Client: How does a nanobody grip a site where greasy methionines lie among acidic and basic side chains? The target is CopC, a periplasmic copper homeostasis protein from Burkholderiales.

Target sequence: MKNLLTLSTLALATSLATSPAFAHAKLQSSNPADGAALATAPTELRLKYNEPVEIAMSSIKLIGPGNAAVVTDKIAADPRDDKALVQPLPKLAPGEYRVQWNTMGRDGHHTKGEIRFTVK

Starting nanobody: QVQLQESGGGLVQPGGSLRLSCAASGSTFSKGVVGWYRQTPGNQRELVATIFAGGYKYYADSLKGRFTISRENAENTVYLQMNSLKPEDTAIYYCKYTELDPDGVLLEYWGQGTQVTVSS

Consultant: Every gain, loss or tie here, like every structure, is a computational estimate rather than a measurement. Numbering runs sequentially along each chain, without an antibody scheme. Mutations are always in the nanobody, and each variant is compared with the parent sequence, the best so far.

Client: In CDR2, Tyr56 rests against the target's Arg106. What does Tyr56→Trp do?

Consultant: It ranks about level, so tyrosine stays. Tryptophan meets the same arginine, and its larger ring apparently adds nothing.

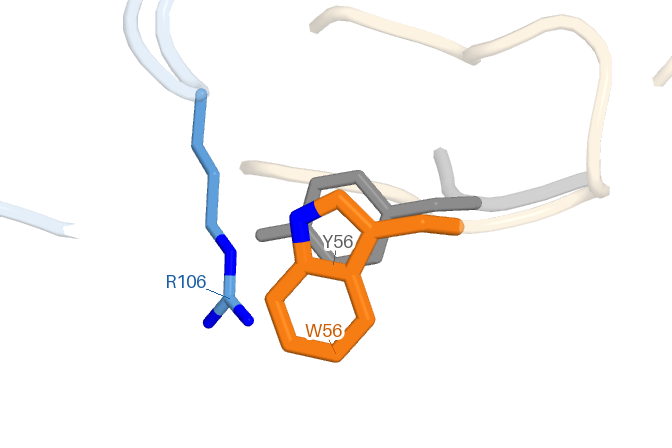
Tyr56→Trp beside Arg106, with the old side chain gray, the new one orange and target residues blue. Here and below, any dashes link polar atoms that lie close in one sampled model; only those that persist from model to model count as bonds in the text.

Client: And Val33→Asn with Leu106→Val? Val33 in CDR1 touches CopC's Met57 and Met104; Leu106 in CDR3 touches its Met57 and His110.

Consultant: That is a predicted loss, with no reliable placement of the nanobody. Less nonpolar cover for the methionines may explain it, though either mutation could be responsible.

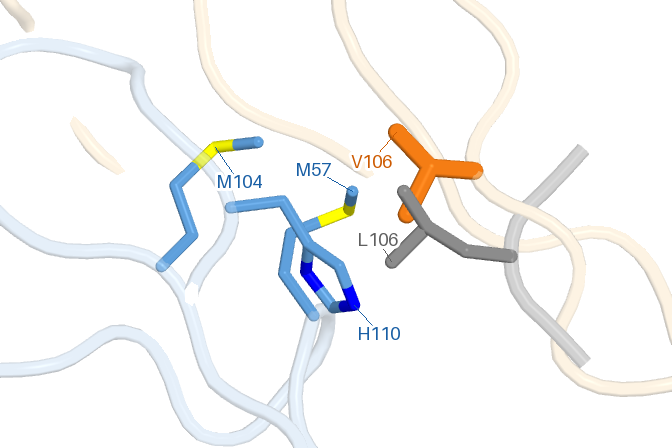
Leu106→Val with target Met57, Met104 and His110.

Client: What about Val33→Ile, beside those methionines, plus Leu100→Ala, where CDR3 meets target Met57 and Ser58?

Consultant: The pair ranks lower, and its docking is uncertain. Isoleucine might crowd the methionines, or alanine might leave a gap.

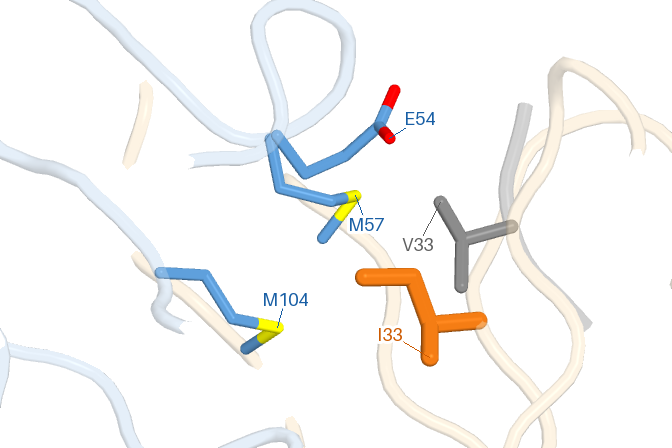
Val33→Ile with target Glu54, Met57 and Met104.

Client: Gly104 in CDR3 hydrogen-bonds through its backbone to CopC's Ser59. How does Gly104→Arg fare?

Consultant: It roughly ties and is not kept. Arginine retains that bond, leans on Ser59 and bonds to the target's Ile60 backbone. Restraining a long side chain may offset those additions.

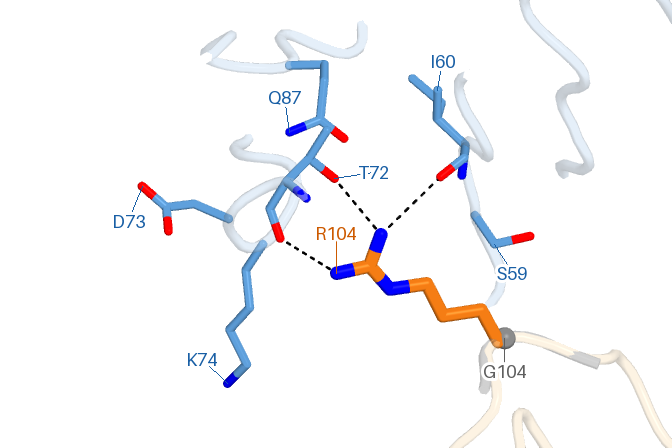
Gly104→Arg with target residues including Ser59 and Ile60.

Client: Tyr58 in CDR2 lies against target Arg106 and Asp107. Suppose Tyr58→His accompanies Leu100→Trp, next to target Met57 and Ser58?

Consultant: The calculation disfavors this variant and gives no trustworthy complex. Tryptophan may be too bulky, but its effect cannot be separated from histidine's.

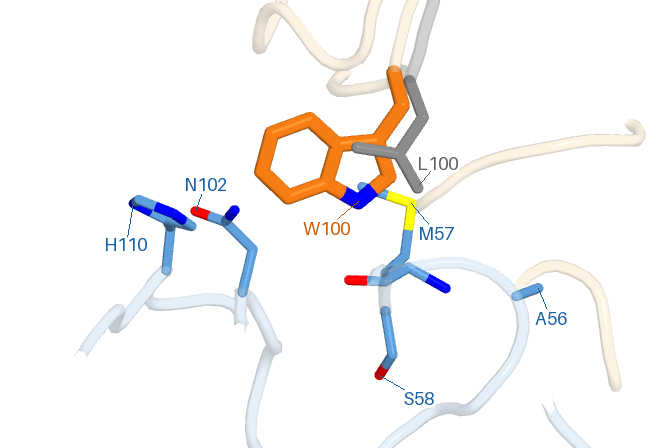
Leu100→Trp with target residues including Met57 and Ser58.

Client: What if that tyrosine changes by Tyr58→Lys, together with Glu99→Pro in CDR3? Glu99 only grazes CopC's Met57.

Consultant: This comes out behind in the prediction, without a dependable arrangement. Proline could distort CDR3, or lysine could be a poor substitute for the ring.

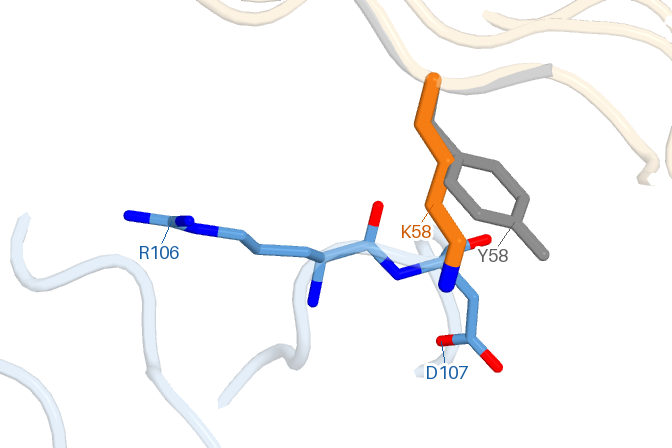
Tyr58→Lys overlaid on the parent's pose, near target Arg106 and Asp107.

Client: And Tyr58→Arg, at the same spot, with Gly104→Ser, where the backbone bonds to target Ser59?

Consultant: The ranking hardly moves, so the parent sequence stands. In a shifted pose, Arg58 touches target Asp107 and Ser104 bonds to Ser59. The binder's Phe52 gains target Gly108, while its Val33 and framework Leu47 lose target Met104 and Asp107, respectively. These changes may cancel.

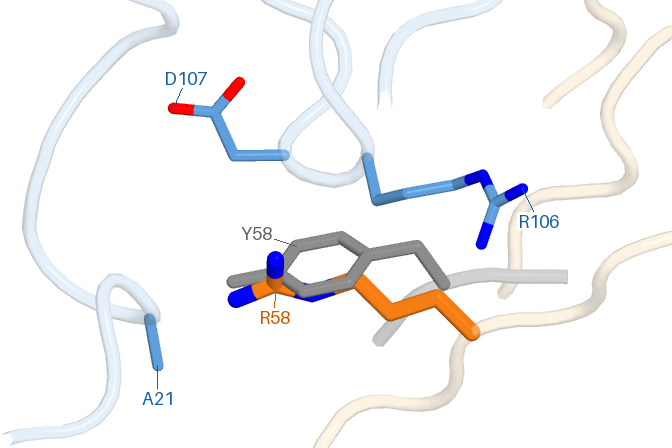
Tyr58→Arg with target Ala21, Arg106 and Asp107.

Client: Thr50 in CDR2 just brushes CopC's Asp107 and Gly108. What follows from Thr50→Ser?

Consultant: A predicted tie, and threonine remains. The pose moves and serine makes no lasting contact, suggesting that threonine's methyl matters little here.

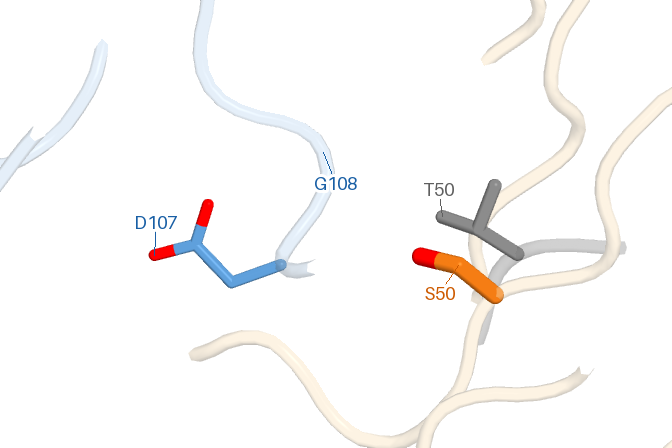
Thr50→Ser with target Asp107 and Gly108.

Client: How about Phe52→Ile with Tyr58→Asp? Phe52 in CDR2 contacts target Glu54, Met104 and Arg106, while Tyr58 contacts Arg106 and Asp107.

Consultant: Together they rank lower, leaving the geometry unresolved. Removing two rings probably costs packing, and aspartate might repel Asp107.

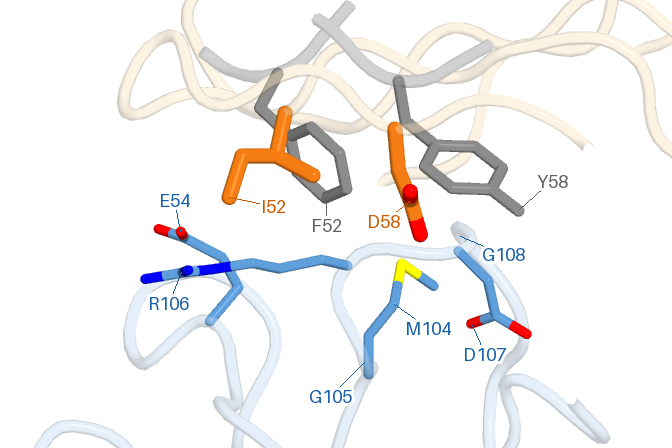
Phe52→Ile and Tyr58→Asp with target Glu54 and Met104 through Gly108.

Client: Val105 in CDR3 has no consistent contact with CopC. What happens with Val105→Asp?

Consultant: It brings a large predicted gain and becomes the parent sequence. Asp105 forms a salt bridge with target Lys61, and the backbones of binder Asp103 and Gly104 bond to target Lys61 and Asn102, respectively. Leu47 reaches CopC's His109, although Tyr58 leaves its Arg106. The charge pair probably anchors the loop against the target's strands.

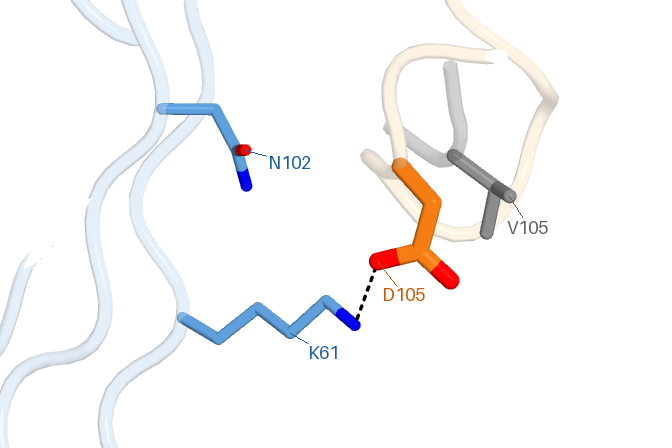
Val105→Asp with target Lys61 and Asn102.

Client: Gly104 now bonds to target Ser59 and Asn102, and Asp105 pairs with Lys61. What about Gly104→Val with Asp105→Tyr?

Consultant: That ranks far lower. Tyr105 bonds to the backbone of target Met57 and Thr103 and touches Asn102 and His110, but the salt bridge disappears and Val104 holds nothing steadily. The pose shifts, breaking binder Thr50's hydrogen bond to target Asp107. The new contacts seemingly cannot replace the anchor.

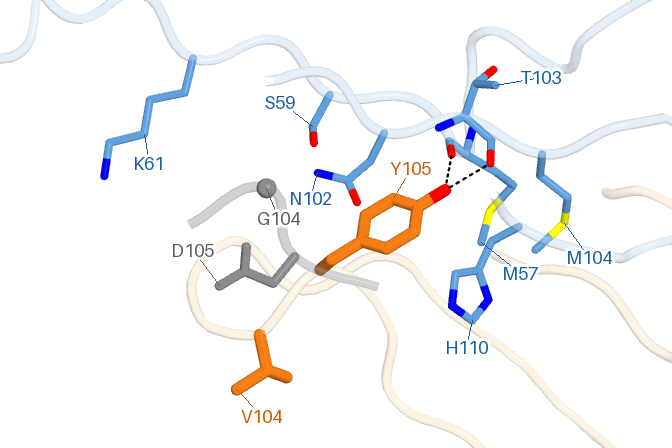
Gly104→Val and Asp105→Tyr with target residues including Ser59, Lys61 and Asn102.

Client: And Asp105→Ser at that bridge, plus Thr98→Lys? Thr98 in CDR3 sits against CopC's Met57 and Met104.

Consultant: The predicted loss is large. Ser105 finds no stable partner, Lys98 trades the methionines for the target's Gly108 backbone, and the nanobody shifts. Both the missing bridge and a charge beside nonpolar surface could contribute.

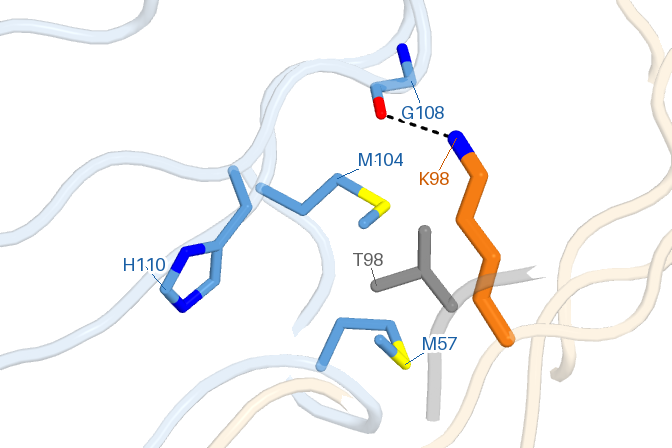
Thr98→Lys with target Met57, Met104, Gly108 and His110.

Client: Leu100 still touches target Met57. What does Leu100→Asp do alone?

Consultant: It is strongly disfavored by the calculation, and no credible pose emerges. Burying a carboxylate against methionine would strip away its water without offering a countercharge, a likely reason.

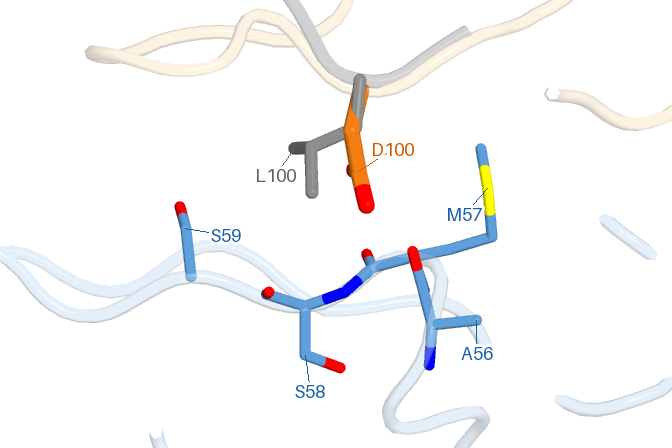
Leu100→Asp overlaid on the parent's pose, near target Ala56 through Ser59.

Client: And Gly104→Asn alone, where the backbone holds CopC's Ser59 and Asn102?

Consultant: It comes out far behind in the prediction. The Ser59 bond survives, but the Asn102 bond goes, the pose shifts and binder Leu106 leaves target Met57. Since arginine and serine are tolerated in the starting background, glycine may matter specifically once Asp105 positions the loop.

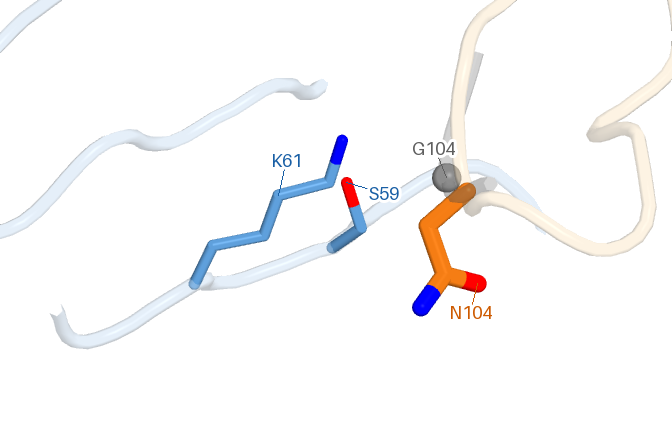
Gly104→Asn with target Ser59 and Lys61.

Client: In CDR2, Ala53 lacks a steady contact and Tyr56 touches target Arg106. How do Ala53→Ile and Tyr56→Arg fare?

Consultant: They rank higher, and both carry forward. Ile53 reaches target Met57. Arg56 forms a salt bridge with target Glu54, lies along Arg106 and bonds to its backbone, while Phe52 adds target Asp107. Nonpolar cover and charge pairing both plausibly help, but neither is isolated.

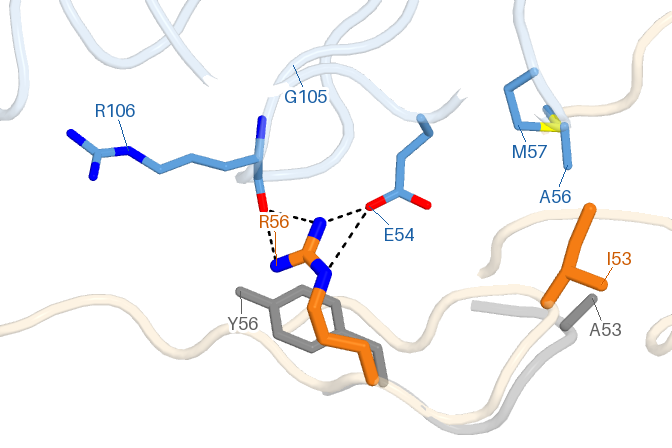
Ala53→Ile and Tyr56→Arg with target residues including Glu54, Met57 and Arg106.

Client: What about Leu106→His with Glu108→Asp in CDR3? Leu106 now touches CopC's Met57, Asn102 and His110, and Glu108 touches and hydrogen-bonds to that His110.

Consultant: The calculation favors the pair, making it the parent sequence. His106 bonds to the target's Met57 backbone and contacts Asn102, Thr103 and His110, while Asp108 keeps both His110 interactions. A ring that also hydrogen-bonds may suit this partly polar patch, though the shorter acid could contribute.

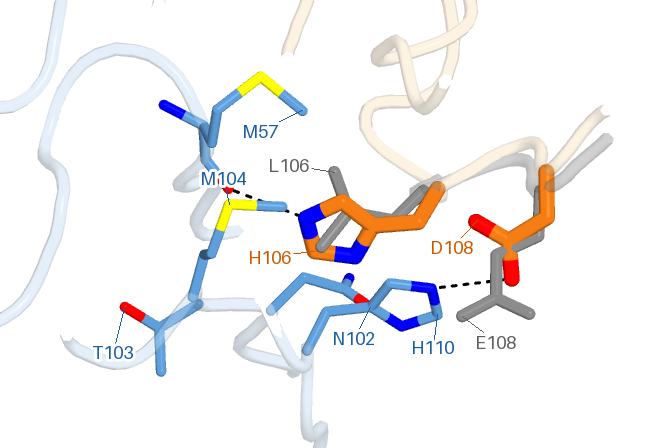
Leu106→His and Glu108→Asp with target residues including Met57, Thr103 and His110.

Client: Then Leu100→Asn, against target Met57, with Asp108→Glu, against target His110?

Consultant: This variant ranks much lower. Asn100 still touches Met57 and bonds to the target's Ala56 backbone; Glu108 keeps only its hydrogen bond. Elsewhere, Asp105 loses CopC's Lys61 and His106 loses its Asn102, suggesting that the disturbance spreads along CDR3.

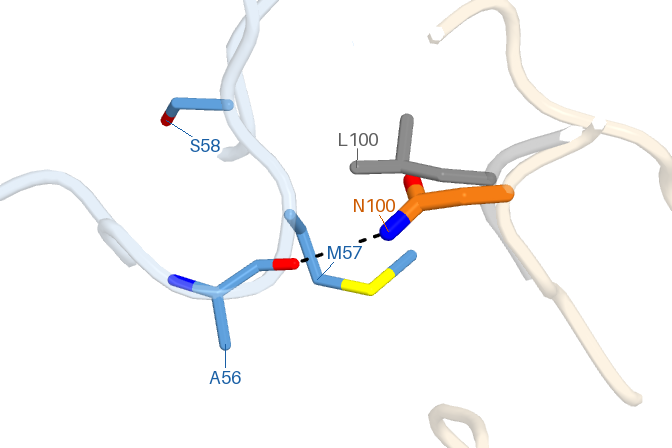
Leu100→Asn with target Ala56, Met57 and Ser58.

Client: What does His106→Phe do, given histidine's bond to target Met57 and its contacts with Asn102, Thr103 and His110?

Consultant: It comes out about even, so histidine stays. Phenylalanine touches all four plus target Met104, but lacks the hydrogen bond, and binder Thr98 loses Met57. Broader packing may compensate for those losses.

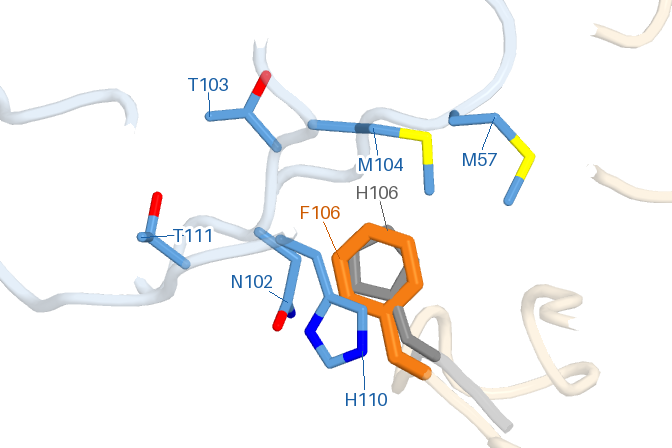
His106→Phe with target residues including Met57, Met104 and His110.

Client: Phe52 nestles among CopC's Glu54, Met104, Arg106, Asp107 and Gly108. What about Phe52→Tyr?

Consultant: It is a predicted loss. Tyrosine bonds to the target backbone from Gly105 through Gly108 but loses packing, including on Met104, and binder Arg56 loses its bond to Arg106. Accommodating the hydroxyl may cost more than its bonds return.

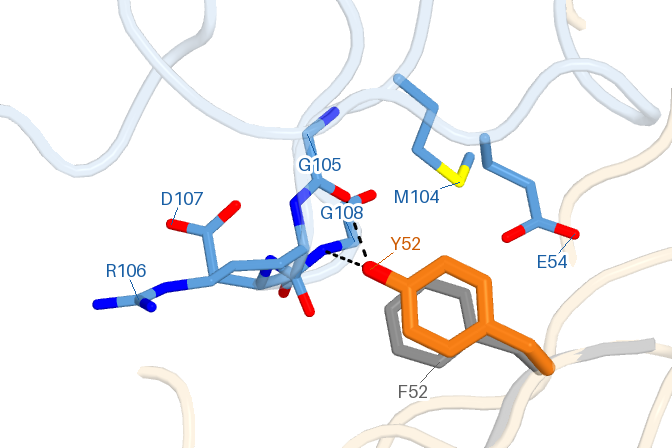
Phe52→Tyr with target Glu54 and Met104 through Gly108.

Client: Which design leads overall?

Consultant: The one carrying Ala53→Ile, Tyr56→Arg, Val105→Asp, Leu106→His and Glu108→Asp. It ranks far higher than the start, with a confidently predicted interface.

Final sequence: QVQLQESGGGLVQPGGSLRLSCAASGSTFSKGVVGWYRQTPGNQRELVATIFIGGRKYYADSLKGRFTISRENAENTVYLQMNSLKPEDTAIYYCKYTELDPDGDHLDYWGQGTQVTVSS

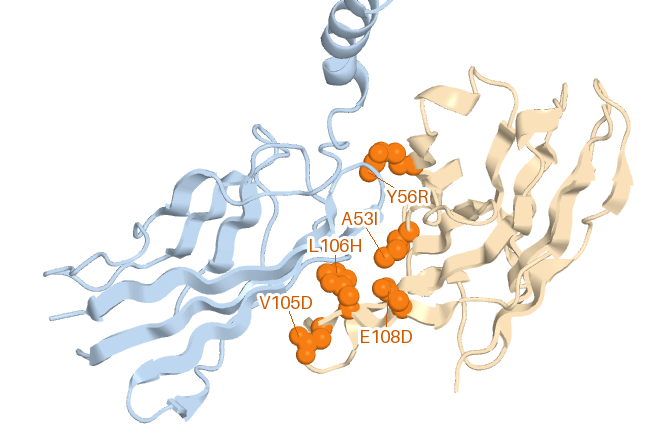
The final complex, with CopC pale blue, the nanobody pale orange and side chains that differ from the start as orange spheres.

Client: So what does this target want from a binder?

Consultant: The predictions favor uncharged cover over its Met57 and Met104, supplied by the nanobody's Val33, Phe52, Ile53, Thr98 and Leu100. Around that center they favor matched charges: most clearly Asp105 facing target Lys61 and, on evidence from a paired change, Arg56 facing target Glu54. Alongside Asp105 they favor glycine at 104. Histidine or phenylalanine serves at binder position 106, with Asp108 nearby against target His110, while Leu47, Thr50 and Tyr58 border the target's Asp107.

They disfavor an acid at 100, a hydroxyl on Phe52, and variants that break the Lys61 bridge or replace the neighboring glycine once that bridge exists. Extra hydrogen bonds bring no predicted gain here when they displace the charge anchor or the snug fit of Phe52.